# Nanobody mutants against a PH domain-containing protein

The target is a PH domain-containing protein from Pseudomonadota.

Target sequence: MDQRDEKRAWVTAIMTFIETQPYDPDRCARYVYTEALDAQAYRYRDRRLDTLLDTIGGMSAGDEFHYSRDELVEMLRSYLRDAE

Starting nanobody, numbered sequentially along the chain: QVQLVESGGGLVQAGGSLKVSCAASGRTDDIHLVAWFRQAPGKEREFVSGIFRSGSTKYADSVKGRFTISRDNTKNTVSLQMDSLKPEDTAVYYCAAYMFVFDSNGVVVMVAYWGQGTQVTVSS

Modelled complex:
Amino acid sequence: MDQRDEKRAWVTAIMTFIETQPYDPDRCARYVYTEALDAQAYRYRDRRLDTLLDTIGGMSAGDEFHYSRDELVEMLRSYLRDAE
Amino acid sequence: QVQLVESGGGLVQAGGSLKVSCAASGRTDDIHLVAWFRQAPGKEREFVSGIFRSGSTKYADSVKGRFTISRDNTKNTVSLQMDSLKPEDTAVYYCAAYMFVFDSNGVVVMVAYWGQGTQVTVSS
């Protein structure tokens, strides 16, 4: 599986988690951060992906950084559309 | 552990400009996000601007178009350029650095380190 397919599969899995679990911005941020470390997602050096991961992780910093579930899902879908 | 030191505060007339800086030392490679907050007397602390490790930025609506956050990784410094200042911008400005750490149970949590603040006063 090439890197493009790996990134897309991983982002899709994250999006599915966000859509199917009770939504809590702080837990979502911590989950995505942990999954990104486990998958070594920063190794791709993909600025769009790194920006997305940092944005989601930043939700643990406080309410000022929160996004709604729908906003997060749209950010993830936008990444998938543009990475084609 | 991270230490933050703010500098650059002062007195400026309305319409003027000022740059505040936040110098970080310690374990700076793990910082996920640096943010500026401000607190005026009798008010709650409010978010001003943030810059993520990736370089992306975020601004409060009240400062968009007037304030610019930037980072100099060679000096481990985050700066906030404040243009078109208004009396309502008068506050103590604090920087905060956020990073993920694992607690004693192995659970990931985000912690914040705060500077001591720098006073910005905008006179009419």

All structures here are computed, and every statement about binding rests on a prediction of the interface rather than a measurement.

## 1. F100E

F100E, in CDR3, is strongly disfavored by the calculation. The binder's F100 lies against target R30, Y33, G57 and S60, whereas glutamate reaches only Y33, with which it forms a hydrogen bond. Binder H32 also shifts, gaining a hydrogen bond to target Y33 and losing one to the backbone of target G58. The new polar contacts probably cannot replace a broad ring covering this helical surface.

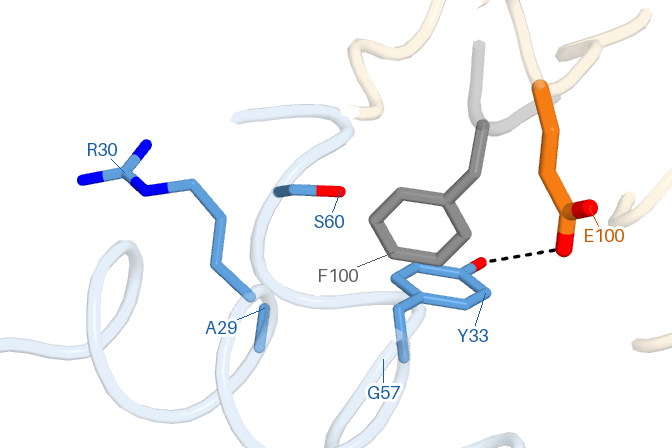
F100E beside target R30, Y33, G57 and S60, with the old side chain in gray, the new one in orange and target residues in blue. The close-ups each come from a single predicted structure, whose polar contacts are dashed; the text follows the consensus of the predictions, so the two can differ.

## 2. F100W

With F100W, the modelled interaction is essentially unchanged. Tryptophan keeps the contacts with target R30, Y33, G57 and S60 and extends to A29. The site appears to have room for a larger aromatic group without rewarding the extra surface, and the starting design remains the current lead.

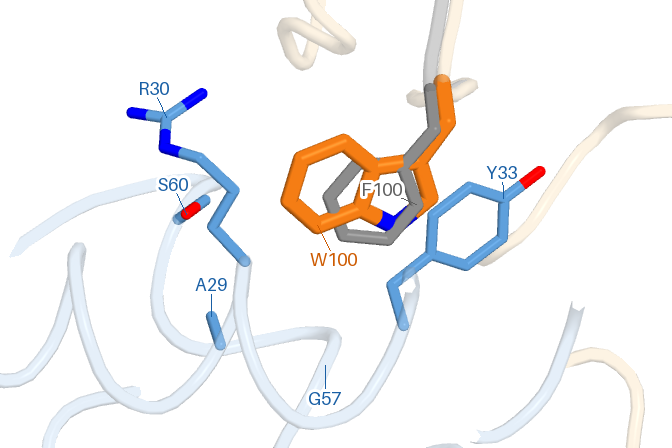
F100W among target A29, R30, Y33, G57 and S60.

## 3. F100Y

The calculation favors F100Y. The ring still rests against target Y33, G57 and S60, although it loses R30, and the added hydroxyl allows hydrogen bonds to the G57 backbone and to S60. Tyrosine likely succeeds by adding polar anchoring while preserving aromatic coverage. This mutant becomes the current lead.

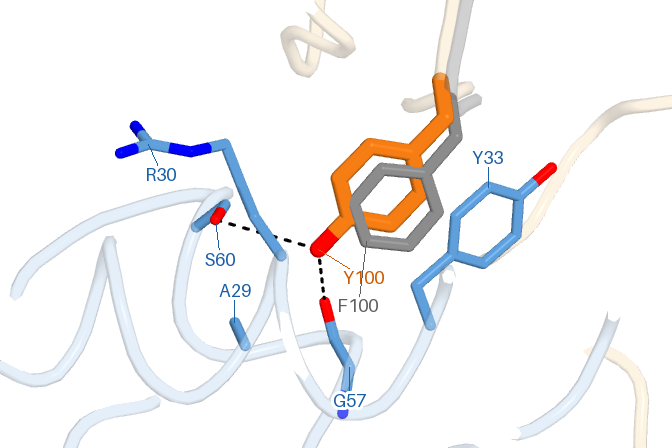
F100Y with target Y33, G57, S60 and their neighbors.

## 4. L33F

L33F, in CDR1, makes the modelled interaction weaker. Leucine and phenylalanine both touch target F65. Elsewhere, binder F37 reaches F65 and binder K58 forms a hydrogen bond to target Y67, while binder S54 loses its close packing against target D54. The bulkier ring may disturb the surrounding fit, but the contacts give no clear cause.

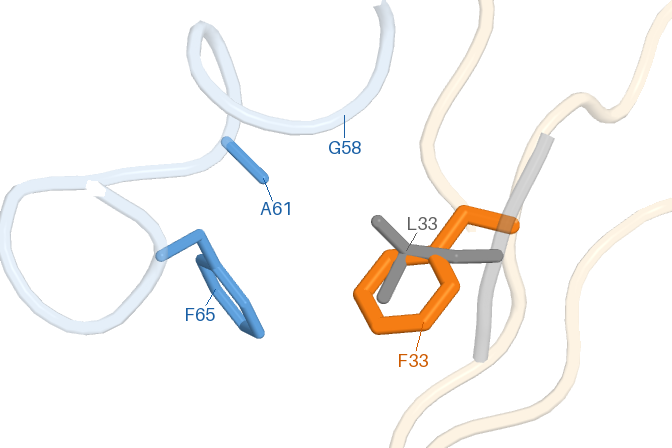
L33F near target G58, A61 and F65.

## 5. S54A

S54A, in CDR2, is favored by the calculation. Alanine gives up the serine's side-chain hydrogen bond and packing with target D54, but retains the backbone hydrogen bond to that residue and the contact with target D50. Binder R53 additionally settles against target Y42. The hydroxyl is evidently dispensable, perhaps because its bond does not repay the cost of shedding water. The current lead now carries S54A/F100Y.

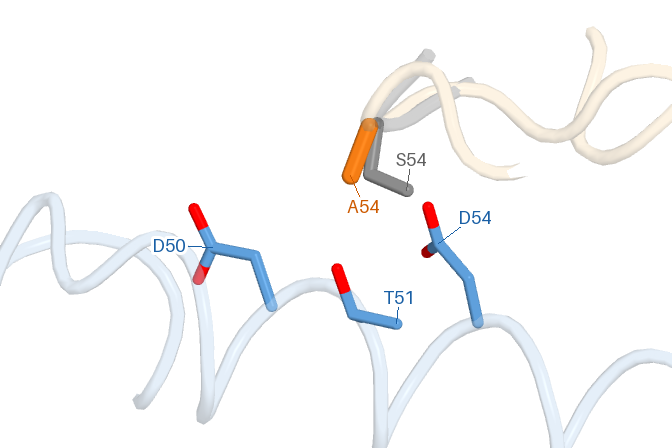
S54A alongside target D50, T51 and D54.

## 6. V108L

The calculation is indifferent to V108L in CDR3. Valine touches target R30 and Y33, while leucine touches only Y33, which binder H32 now also reaches. Either aliphatic side chain seems adequate here, and the current lead keeps valine.

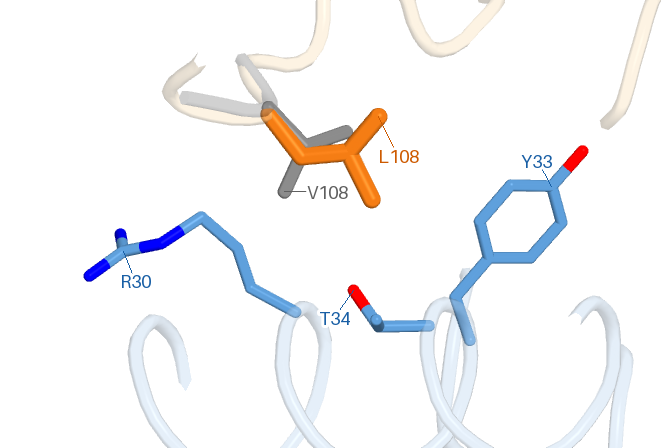
V108L next to target R30, Y33 and T34.

## 7. F102V/M110L

The modelled interaction gets weaker with the CDR3 pair F102V/M110L. Binder F102 only grazes target L37, and valine makes no lasting contact. Leucine at 110 meets target S60 and A61, as methionine does. Binder Y100, however, loses its hydrogen bond and packing with S60 and gains a bond to the backbone of target A29, and binder R53 loses its bond to target Y42. Displacement of the tyrosine may explain the decline, which cannot be assigned to either mutation alone.

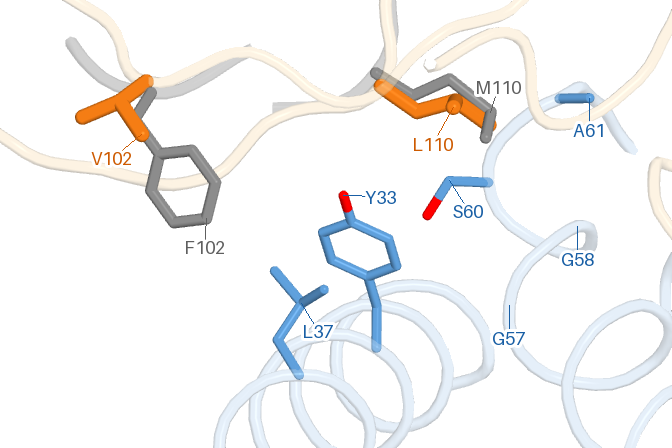
F102V/M110L with target L37, S60, A61 and nearby residues.

## 8. F52M/Y100N

F52M/Y100N is disfavored by the calculation. In CDR2, methionine keeps the contact of F52 with target D54 and adds T55. Asparagine at 100 retains only target Y33, giving up the packing and hydrogen bonds at G57 and S60. That loss resembles the one in F100E and is a plausible cause, although the two mutations are not separated.

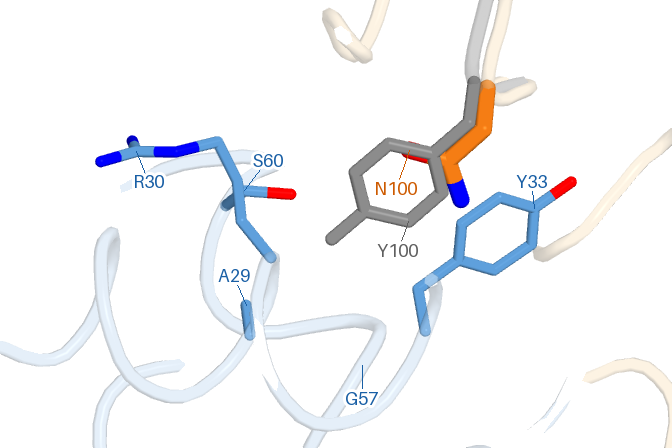
Y100N facing target R30, Y33, G57 and S60.

## 9. L33P/F102M

For L33P/F102M, the modelled interaction gets much weaker. Proline still touches target F65 and adds G58, while methionine at 102 loses the faint contact with target L37. Binder H32 no longer bonds to the backbones of target D54 and G58, and binder F52 moves from D54 to G58. Proline restricts the backbone and may reshape CDR1, but a contribution from F102M cannot be excluded.

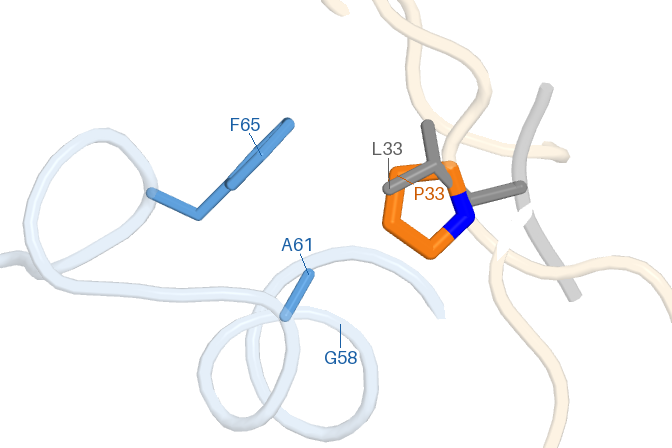
L33P beside target G58, A61 and F65.

## 10. F52W/A54M

The calculation disfavors F52W/A54M. Tryptophan extends the contact at target D54 to T55 and F65 and forms a hydrogen bond to the D54 backbone. Methionine spreads over target D50, T51 and D54 but lacks the backbone hydrogen bond that alanine makes. Binder R53 also leaves target Y42, and binder K58 no longer rests against F65. Enlarging both positions may crowd CDR2, so that new contacts come at the expense of existing ones.

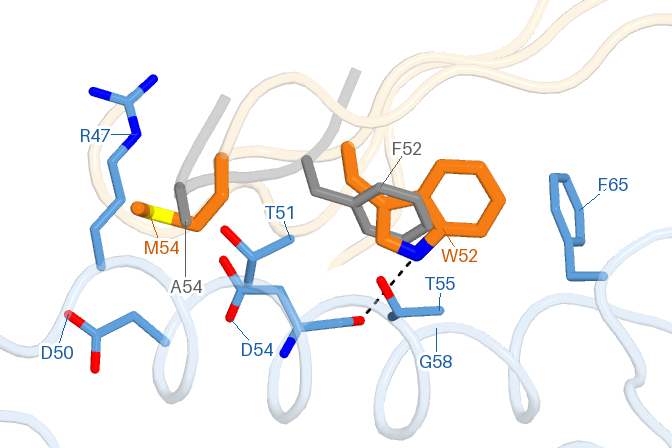
F52W/A54M with target D50, T51, D54, T55 and F65.

## 11. Y98F

Y98F, in CDR3, leaves the modelled interaction about the same. Both rings touch target A61, suggesting that the hydroxyl adds little here. Binder Y100 gains contact with target R30, and binder R53 loses its hydrogen bond to target Y42, so that bond does not seem decisive by itself. The current lead keeps Y98.

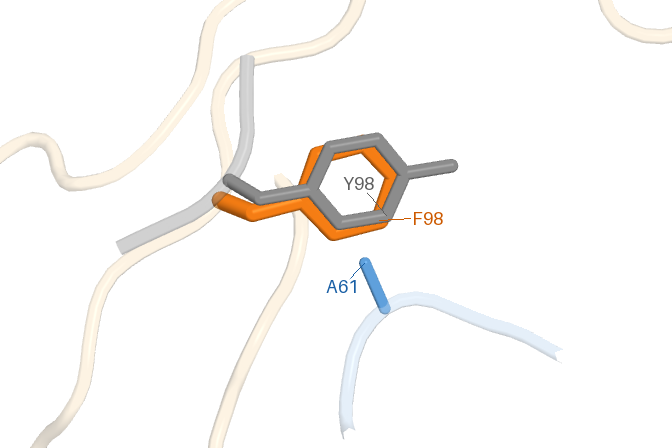
Y98F next to target A61.

## 12. Y100V

Y100V weakens the modelled interaction sharply. Valine touches only target Y33, with none of the tyrosine's packing or hydrogen bonds at G57 and S60. Neighboring contacts also go, including binder H32 with G57 and binder V108 with target R30. Hydrophobicity alone appears insufficient, probably because a short, branched side chain cannot span the site.

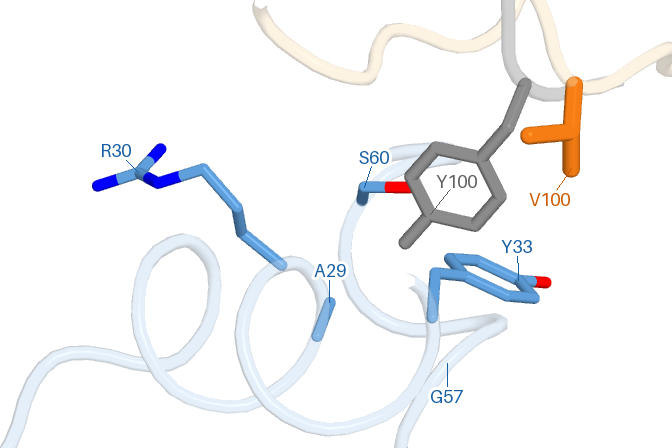
Y100V among target A29, R30, Y33, G57 and S60.

## 13. Y100M/V108L

The double mutant Y100M/V108L is heavily disfavored by the calculation. Both new side chains contact only target Y33, so position 100 loses G57 and S60 and position 108 loses R30. Because V108L alone is neutral in the same background, Y100M is the likely cause. Even a long, flexible chain does not seem to substitute for the ring.

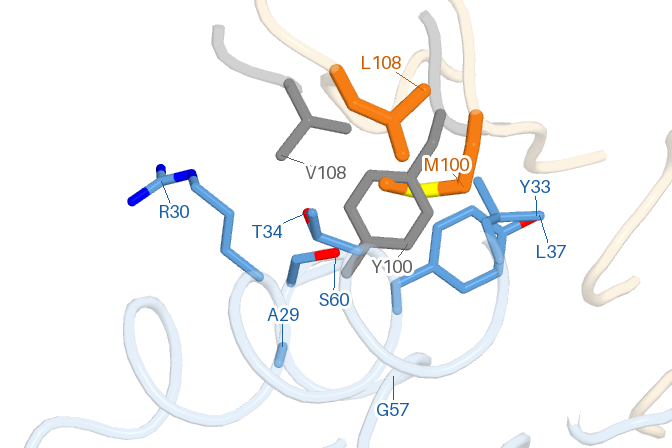
Y100M/V108L with target R30, Y33, G57, S60 and surrounding residues.

## 14. L33M/R53E

L33M/R53E yields a weaker modelled interaction. Methionine preserves the contact with target F65. Glutamate keeps the backbone hydrogen bond to target D54 but loses the arginine's salt bridge to it, along with the hydrogen bond and packing at target Y42. Placing a negative charge beside an aspartate is a plausible penalty, though the effect of L33M is not isolated.

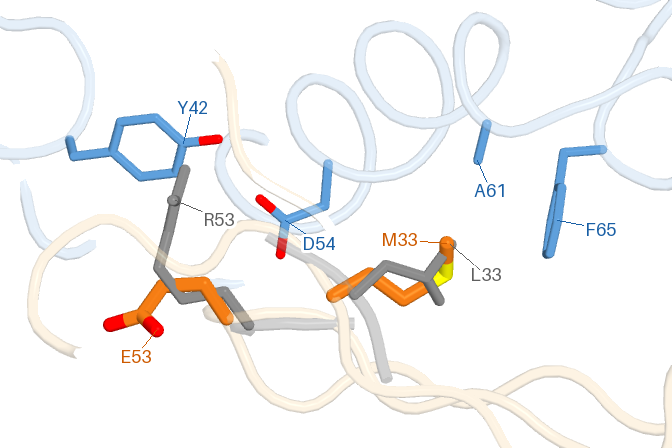
L33M/R53E near target Y42, D54, A61 and F65.

## 15. H32L/F52Y

With H32L/F52Y, the modelled interaction gets stronger. Leucine in CDR1 keeps the histidine's packing against target D54 and G57 but drops the hydrogen bonds to the D54 and G58 backbones. Tyrosine at 52 touches target T55 as well as D54, while binder R53 loses its packing against target Y42.

A nonpolar side chain may suit the surface around G57, but the contacts do not fully explain the gain. Methionine and tryptophan at 52 also reach T55, in disfavored mutants. Both mutations enter the current lead, with neither credited separately.

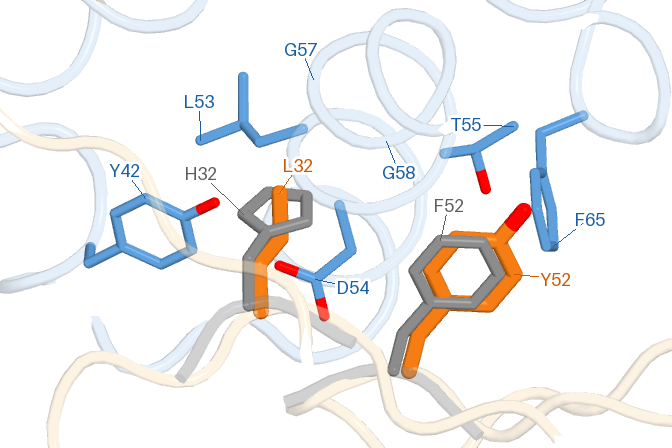
H32L/F52Y with target D54, T55, G57, G58 and neighboring residues.

## 16. L33F

In this new background, L33F is strongly disfavored by the calculation. Phenylalanine again touches target F65 as leucine does, and binder M110 loses contact with target A61. So small a change does not account for the size of the decline, but the direction agrees with mutant 4 and suggests that the ring fits poorly here.

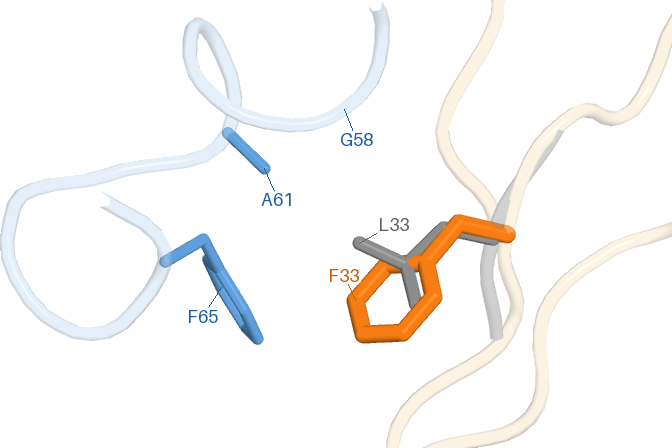
L33F shown with target G58, A61 and F65.

## Final design

The best design is mutant 15, which carries H32L/F52Y/S54A/F100Y. Its modelled interaction is much stronger than that of the starting nanobody, and its interface is predicted with confidence.

Final sequence: QVQLVESGGGLVQAGGSLKVSCAASGRTDDILLVAWFRQAPGKEREFVSGIYRAGSTKYADSVKGRFTISRDNTKNTVSLQMDSLKPEDTAVYYCAAYMYVFDSNGVVVMVAYWGQGTQVTVSS

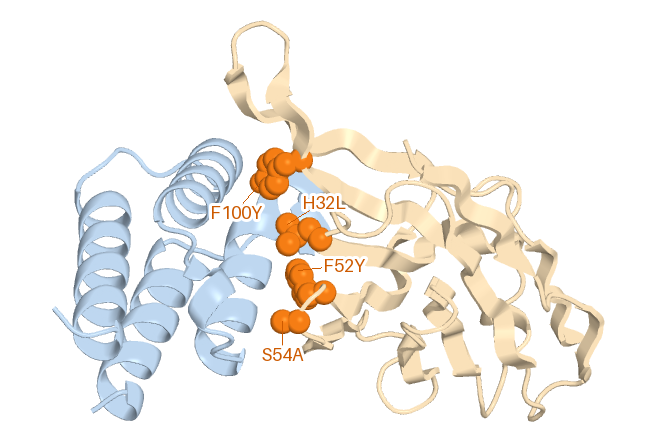
The final complex, with the target in pale blue, the binder in pale orange and side chains that differ from the start as orange spheres.

## What the predictions favor for this target

The clearest preference is for an aromatic residue at binder position 100, spanning target Y33, G57 and S60. Tyrosine, which also forms hydrogen bonds there, is favored over phenylalanine, and tryptophan matches phenylalanine. Every mutant with a nonaromatic residue at this position is disfavored.

Along the target helix bearing D50, D54 and T55, the predictions favor alanine over serine at binder position 54, and L32 with Y52 as a pair. Binder R53 is best retained, since its positive charge suits the acidic surface and it reaches target Y42. Side-chain hydrogen bonds are not always needed, as favored mutants give them up at binder positions 32 and 54.

Target F65 is met by binder L33, F47 and K58. Leucine remains the preferred residue at 33, while F47 and K58 are untested. In CDR3, either tyrosine or phenylalanine serves at 98 against target A61, and either valine or leucine at 108 against target Y33. Binder F102, on target L37, and M110, on target S60 and A61, are changed only in disfavored pairs, so their individual needs remain uncertain.

The predictions argue most directly against removing the ring at binder position 100 or adding one at 33. Evidence from paired mutations also cautions against proline at 33, an acidic residue at 53, and enlarging 52 and 54 together.